# Side-chain recognition between a minibinder and a NUDIX hydrolase

The target was a NUDIX hydrolase from Cyanophyceae.

Target sequence: MPIQVAIAILCQDNQFLMQLRDNIPEIIYPGHWAFFGGHLELEEPPAAAVRRELAEEIGHVPSQLSLFKSYDDDHVIRHVFYAPLTVSIDALELNEGWDMGFFTLEDVHRGDRYSERAGKVCPLGALHQQILLDFWEHNRLLG

Starting binder: MYTIESYLEYAEAFRKAKNLPKEKRAYYAKDFLENSREFLKNGKFSEKDKERVKKIAKKIGRELI

Predicted starting complex, target first:
Amino acid sequence: MPIQVAIAILCQDNQFLMQLRDNIPEIIYPGHWAFFGGHLELEEPPAAAVRRELAEEIGHVPSQLSLFKSYDDDHVIRHVFYAPLTVSIDALELNEGWDMGFFTLEDVHRGDRYSERAGKVCPLGALHQQILLDFWEHNRLLG
Amino acid sequence: MYTIESYLEYAEAFRKAKNLPKEKRAYYAKDFLENSREFLKNGKFSEKDKERVKKIAKKIGRELI
Repeated sequence: MPIQVAIAILCQDNQFLMQLRDNIPEIIYPGHWAFFGGHLELEEPPAAAVRRELAEEIGHVPSQLSLFKSYDDDHVIRHVFYAPLTVSIDALELNEGWDMGFFTLEDVHRGDRYSERAGKVCPLGALHQQILLDFWEHNRLLG
Repeated sequence: MYTIESYLEYAEAFRKAKNLPKEKRAYYAKDFLENSREFLKNGKFSEKDKERVKKIAKKIGRELI
């Protein structure tokens, strides 16, 4: 079976909360903006995994969490959830990563955002950019 | 079977292997994640050693996101 991961699109005021990955030269995509999430544990449902990862990574789990789409590339299945973020960013704890910040739709289209903690503009990975654009388009069409 | 030390060494080498084909990356990532689960289920390892295993397994999983 392929590896399964679960990720979260956290929405507030038409913006998306993203995590800046640690700037460690040995990893793939150091210093890039990415989703919160992680791999599924043994026999763990995807929704449980994303709740567990959010608790670990930001100390907060949204009360409502909905599956948007599962992306399957034959090697990895990415279960993409979304939720309204009903607390201020100041109420969150960043327990993983270098920074966190909100992306506007314009930031998503541009594919980058300034990070105060990094002191520079940092890129958004192309896969994550496409997932955000898919999400925005899908929800507009449903609405 | 990995010892803790060999697991950590090989898992870190895997994370640094930037030119692996996608299929091989998925295969090795799966192997390391499955072995991490075996370490964490086993009552013979200290909490410190389990935490070291948890940390690198989480990093491997996040590289797949």

Binding was never measured; every structure and effect described here was computed.

## The binder's second helix and C-terminal end

The first design carried K22E, in helix 2 of the binder, and predicted affinity fell. The starting binder, which served as the reference, had no reliable placement on the target, and reversing this charge did not supply one.

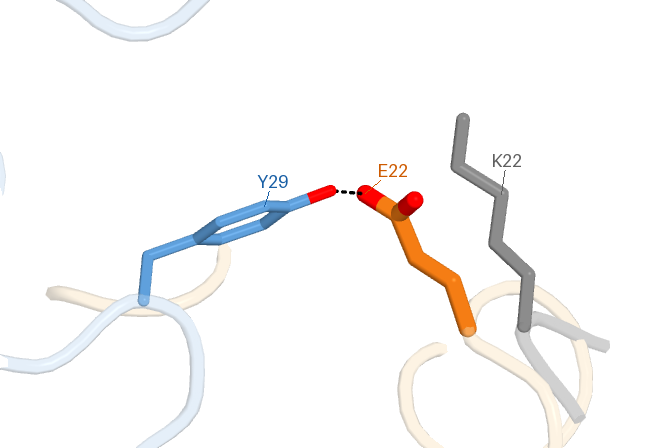
K22E near the target's Tyr29, with the old binder laid onto the new pose; the old side chain is gray, the new one orange and target residues blue. Here and below, any dashes link polar atoms that lie close in one sampled model; the text follows the consensus of the predictions, so the two can differ.

With R62E, a charge reversal in helix 3, the modelled interface also deteriorated. The binding mode was uncertain with either residue, so no contact could account for the difference.

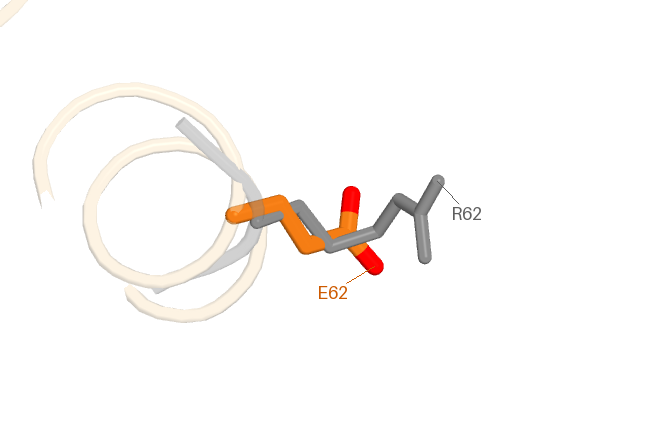
R62E, with the old binder laid onto the new pose and no target residue close enough to draw.

I65T, at the binder's last residue, lowered predicted affinity. A smaller, polar side chain replaced a hydrophobic one, and the position of the binder remained unresolved.

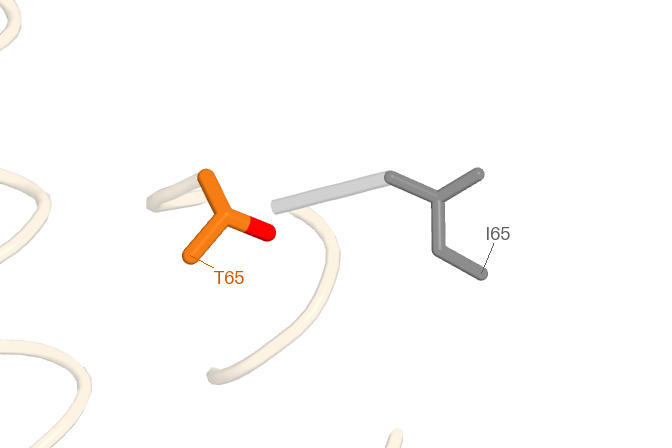
I65T, with the old binder superposed on the new pose and no target residue in range.

When R62K was combined with I65Q, the modelled interface deteriorated. One edit preserved a positive charge and the other made the tail polar, but without a dependable pose neither could be blamed.

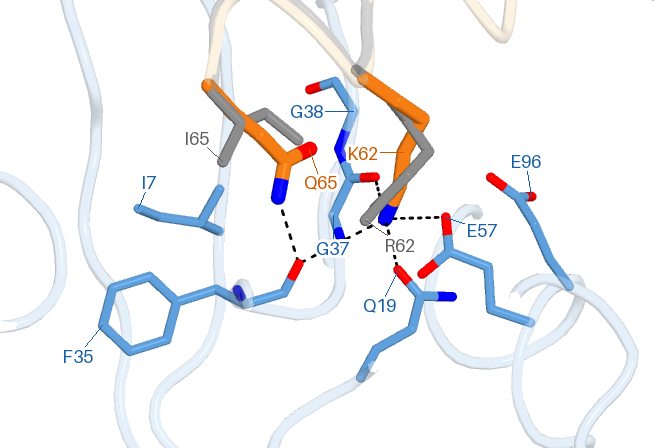
R62K and I65Q with the target's Ile7, Gln19, Phe35, Gly37, Gly38, Glu57 and Glu96.

Pairing I65Q with R25I, in helix 2, likewise reduced predicted affinity. This design also lacked a settled position, and the starting binder remained the reference.

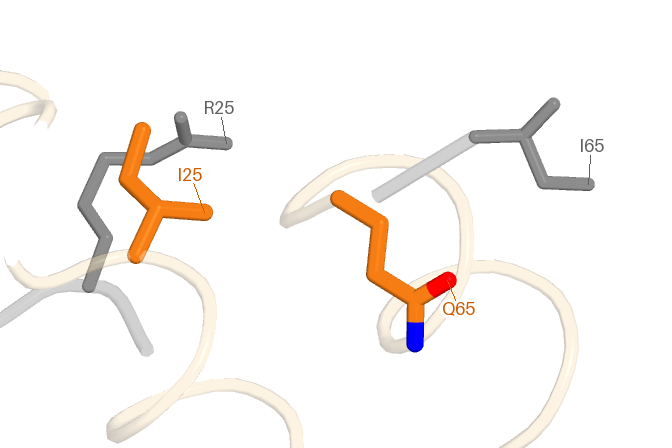
R25I and I65Q, with the old binder laid onto the new pose and no target residue near enough to show.

## Helix 3 and its neighbours

The next design combined K59R and E63N, both in helix 3, and the modelled interface improved. A credible pose appeared for the first time. The binder's Asn63 hydrogen-bonded to the backbone of the target's Glu26 and Ile28 and packed against Ile27 and Ile28, while the binder's Arg59 only grazed Glu26 and Ile27 in that same loop. A neutral amide plausibly suited this acidic loop better than a carboxylate, although the edits were not tested separately. Both were carried into the new reference.

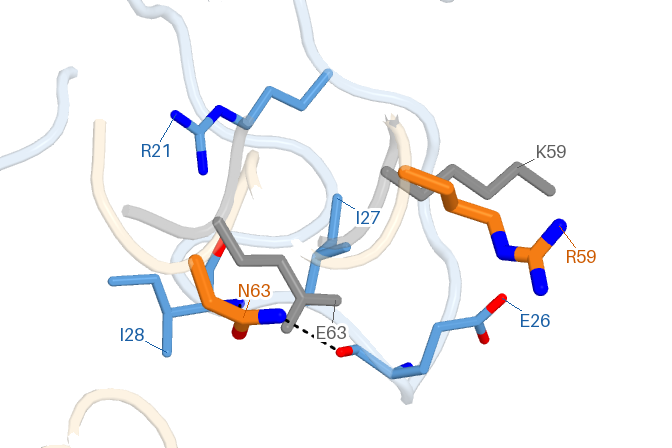
K59R and E63N beside the target's Arg21, Glu26, Ile27 and Ile28.

Predicted affinity fell with N63M, and the pose became uncertain again. Methionine offered hydrophobic surface but could not reproduce the hydrogen bonds from the binder's Asn63 to the target's backbone, which suggested that packing alone was insufficient here.

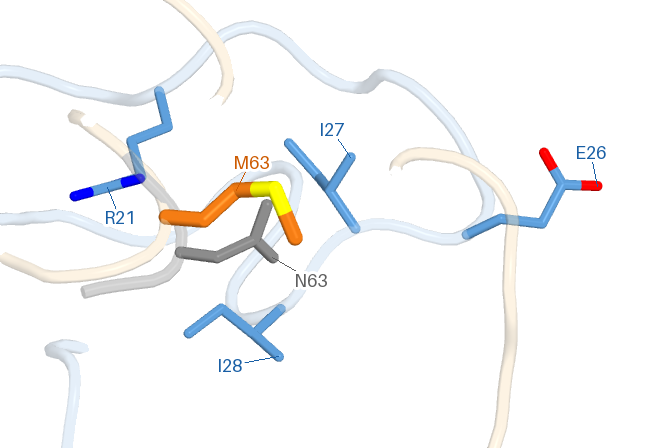
N63M with the target's Arg21, Glu26, Ile27 and Ile28.

R62L caused a large deterioration in the modelled interface. In the reference, the binder's Arg62 formed salt bridges with the target's Glu57 and Glu96, hydrogen-bonded to Gln19 and the Gly37 backbone, and packed against Ile27. Its own backbone bonded to the target's Arg21, whose like charge lay close by. With leucine there was no reliable pose, probably because a hydrocarbon side chain could not satisfy this acidic site.

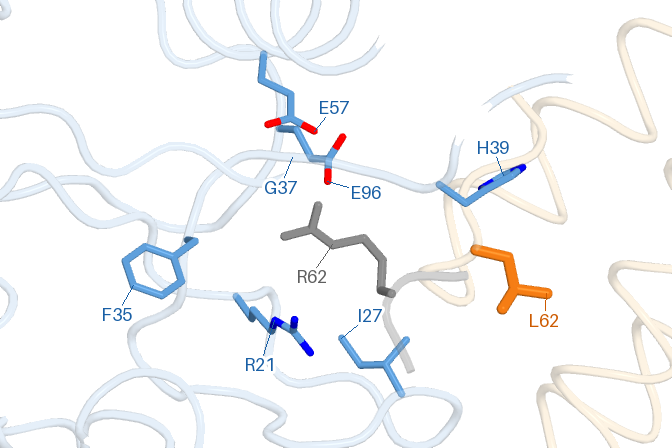
R62L laid onto the earlier design's pose, among the target's Arg21, Ile27, Phe35, Gly37, His39, Glu57 and Glu96.

The N63Y design lowered predicted affinity and also lost the defined pose. Tyrosine could donate a hydrogen bond, but only from the far end of a bulky ring. The short amide of the binder's Asn63 apparently matched the target's loop backbone better, and it was retained.

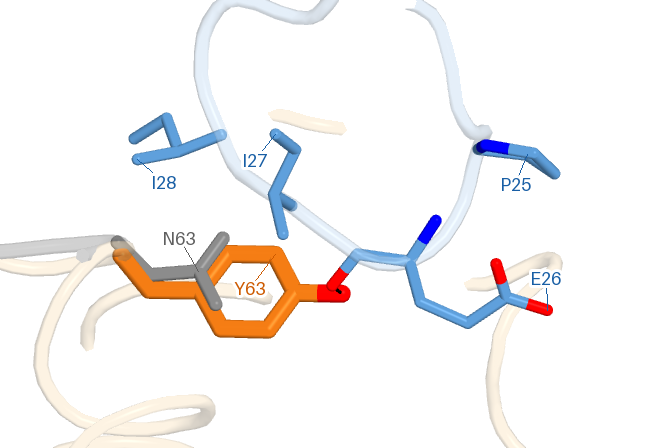
N63Y against the target's Pro25, Glu26, Ile27 and Ile28.

With A26I in helix 2 and R62K in helix 3, predicted affinity rose. The binder's Ile26 packed against the target's Ile28, where alanine had made no lasting contact. The binder's Lys62 kept the salt bridges to the target's Glu57 and Glu96 and the hydrogen bonds to Arg21 and Gly37. It gave up the Gln19 and Ile27 contacts but also escaped the close approach to Arg21's charge. The binder's Leu64 gained packing on the target's Ile3 and Val5. Added packing, reduced repulsion or both could have explained the gain, and the pair entered the reference together.

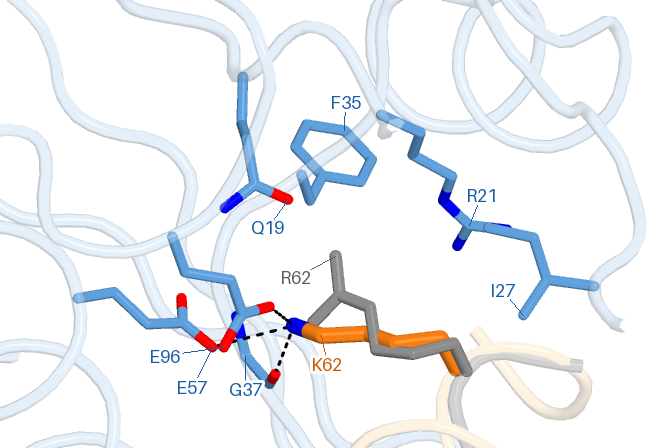
R62K with the target's Gln19, Arg21, Ile27, Phe35, Gly37, Glu57 and Glu96.

I65K sent predicted affinity sharply down. The binder's Ile65 had rested on the target's Val5, Ile7 and Gly37, with hydrogen bonds from its backbone to Arg21 and His128. Lysine left the binder without a convincing pose, presumably because this hydrophobic patch accommodated a charge poorly. The earlier threonine and glutamine designs were consistent with a preference for a nonpolar residue.

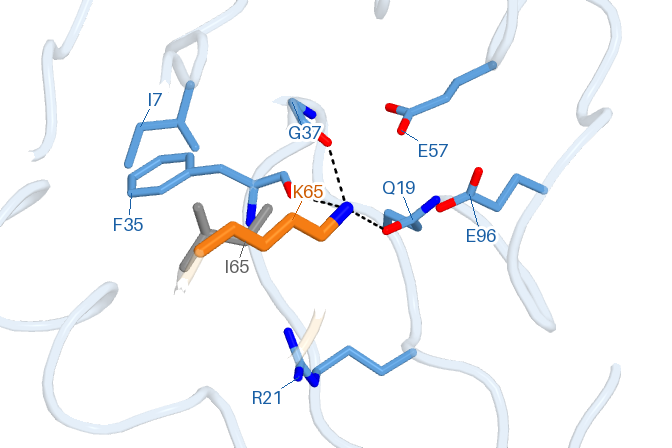
I65K with the target's Ile7, Gln19, Arg21, Phe35, Gly37, Glu57 and Glu96.

## Along helices 1 and 2

R37F, in helix 2, left the modelled interface essentially unchanged. The binder's Arg37 had hydrogen-bonded to the backbone of the target's Leu40, whereas phenylalanine packed on Ile3 and His39. Elsewhere, the binder's Lys22 reached the target's Ile28, and its Leu64 lost touch with the target's Val5. Gains and losses seemed to cancel, and the reference kept arginine.

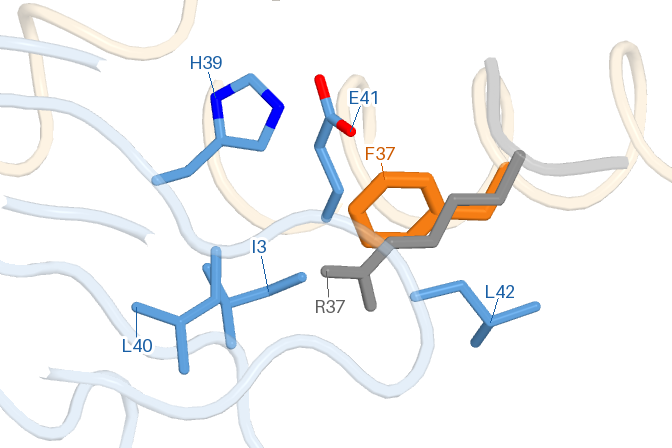
R37F near the target's Ile3, His39, Leu40, Glu41 and Leu42.

One helical turn away, L33M made the modelled interface deteriorate. Methionine lay against the target's Ile3 and His39, as leucine had, and the binder's Leu64 again lost its contact with the target's Val5. The longer, more flexible side chain may have fitted less well, but the unchanged partners gave no clear explanation.

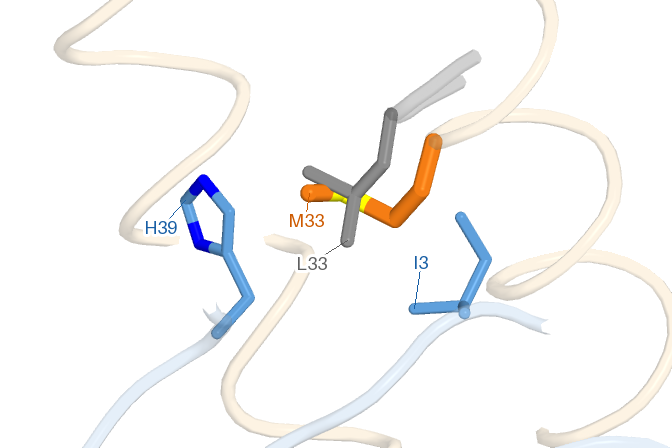
L33M against the target's Ile3 and His39.

Predicted affinity rose with E34H, which became part of the reference. Both glutamate and histidine packed on the target's Ile3, and a largely neutral ring may have been a better neighbour for that hydrophobic residue. The binder's Lys22 gained contact with the target's Ile28, and its Leu64 lost contact with the target's Val5. Those same shifts had accompanied R37F without benefit, so they did not explain the rise by themselves.

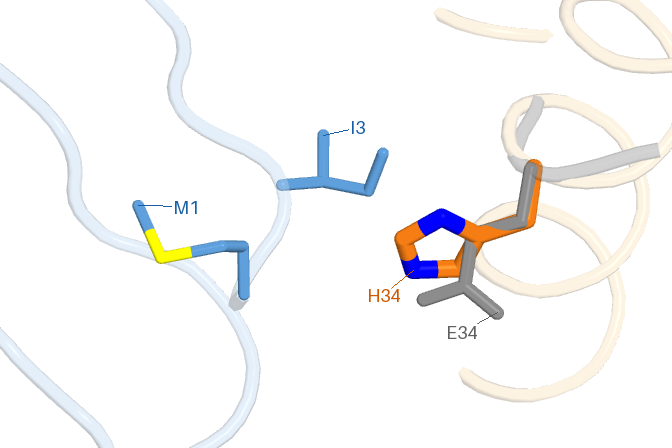
E34H beside the target's Met1 and Ile3.

Combining R15S in helix 1 with R25S in helix 2 produced a steep fall in predicted affinity. The binder's Arg15 had packed on the target's Glu26, and its Arg25 on Glu26, Ile27 and Ile28; neither serine maintained a contact. The pose shifted, taking the binder's Lys22 and Ile26 off the target's Ile28 and its His34 off the target's Ile3. New contacts, from the binder's Ile26 to the target's His75 and from the Ile65 backbone to the target's Arg78 and His128, did not compensate. The long, basic side chains probably braced the binder against the acidic loop, though their individual shares were unknown.

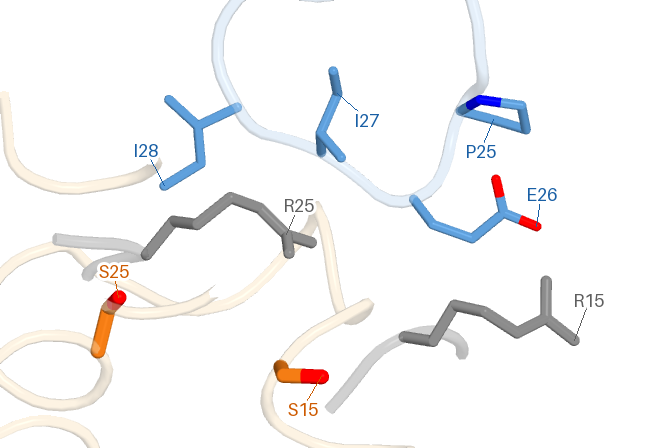
R15S and R25S with the target's Pro25, Glu26, Ile27 and Ile28.

L33V improved the modelled interface and was carried forward. Valine preserved the packing on the target's Ile3 and His39, and the binder's Tyr27 now met the target's His75. Taken with the methionine result, this suggested that a compact side chain let helix 2 sit more snugly.

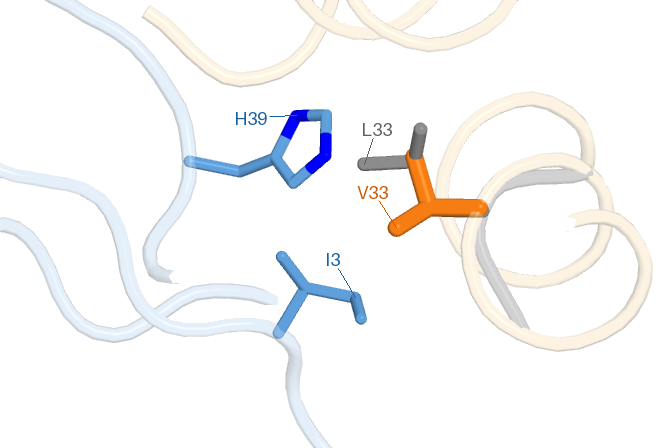
L33V against the target's Ile3 and His39.

With S6P, in helix 1, the modelled interface deteriorated severely. Neither residue made a persistent contact with the target, yet the binder's Phe14 lost its packing on the target's Glu26, and its Lys58 on the target's Glu57. Proline lacks a backbone amide hydrogen and may have distorted the helix, disturbing the interface from a distance.

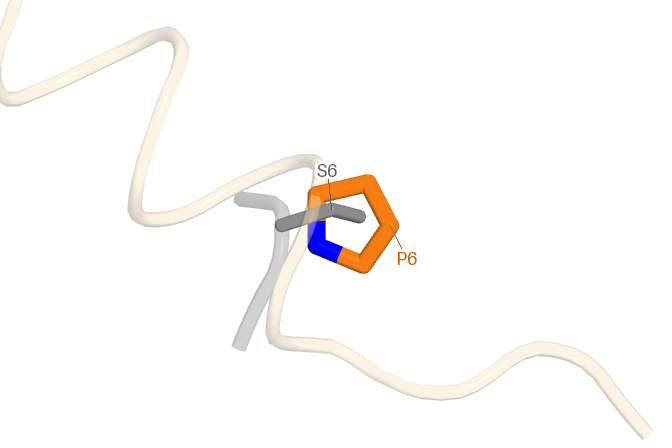
S6P, with no target residue close enough to draw.

Y27E, in helix 2, lowered predicted affinity. The ring of the binder's Tyr27 had packed against the target's His75, and glutamate found no steady partner. The contact between the binder's Phe14 and the target's Glu26 also disappeared. A broad aromatic surface appeared to serve better here than a flexible acid.

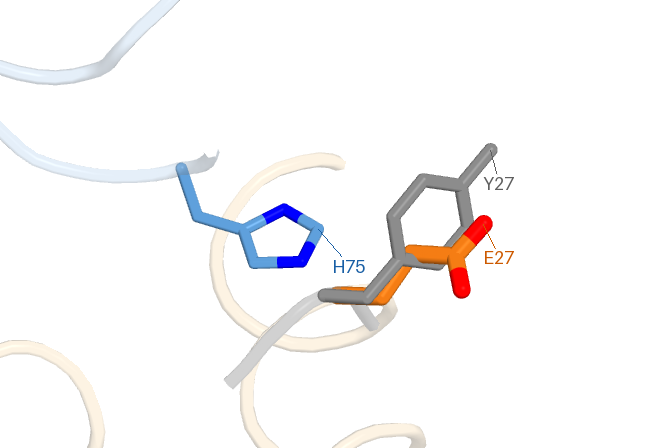
Y27E near the target's His75.

Predicted affinity also fell with I26V. The binder's Ile26 had packed against the target's Ile28, whereas valine only brushed Ile28 and Val76. Removing a single carbon apparently left the side chain too short for close contact.

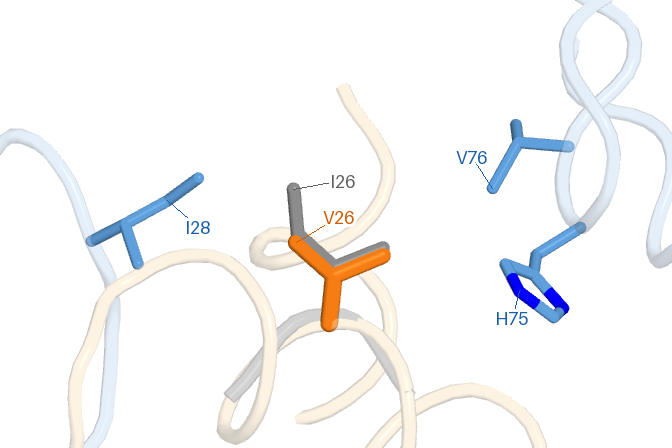
I26V with the target's Ile28, His75 and Val76.

## The assembled interface

The best design overall was the reference established by L33V, carrying A26I, L33V, E34H, K59R, R62K and E63N. Its predicted affinity was far above that of the starting binder, and its pose was well defined.

Final binder: MYTIESYLEYAEAFRKAKNLPKEKRIYYAKDFVHNSREFLKNGKFSEKDKERVKKIAKRIGKNLI

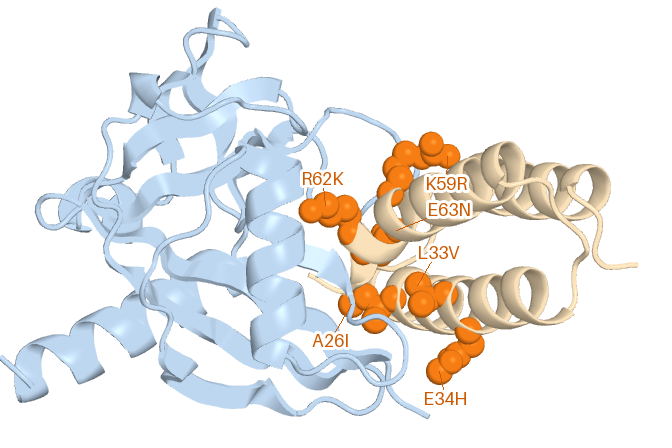
The final complex, with the target pale blue, the binder pale orange and side chains that differ from the start as orange spheres.

At the target's acidic site, the predictions favored positive charge. The binder's Lys62 paired with the target's Glu57 and Glu96, and its Lys58 reached these as well as Glu53 and Glu56. Beside this site, the binder's hydrophobic Leu64 packed on the target's Ile3 and Val76, and its Ile65 on the target's Val5, Ile7, Gly37 and Gly38.

For the target's loop from Glu26 to Ile28, the predictions favored a short amide at binder position 63 to bond to the backbone, and an isoleucine at 26 to reach Ile28. The binder's long, basic Arg15, Arg25 and Arg59 flanked this loop, the last in a salt bridge with the target's Glu26. Along helix 2, the preferred residues were a compact valine at 33 and a histidine at 34 against the target's Ile3, with an aromatic ring at 27 against the target's His75. Binder position 37 tolerated either arginine or phenylalanine.

The predictions argued against losing the positive charge at binder position 62, placing polar or charged residues at 65, enlarging 63, lengthening 33, shortening 26, putting an acid at 27, trimming both 15 and 25 to serine, or introducing proline into helix 1.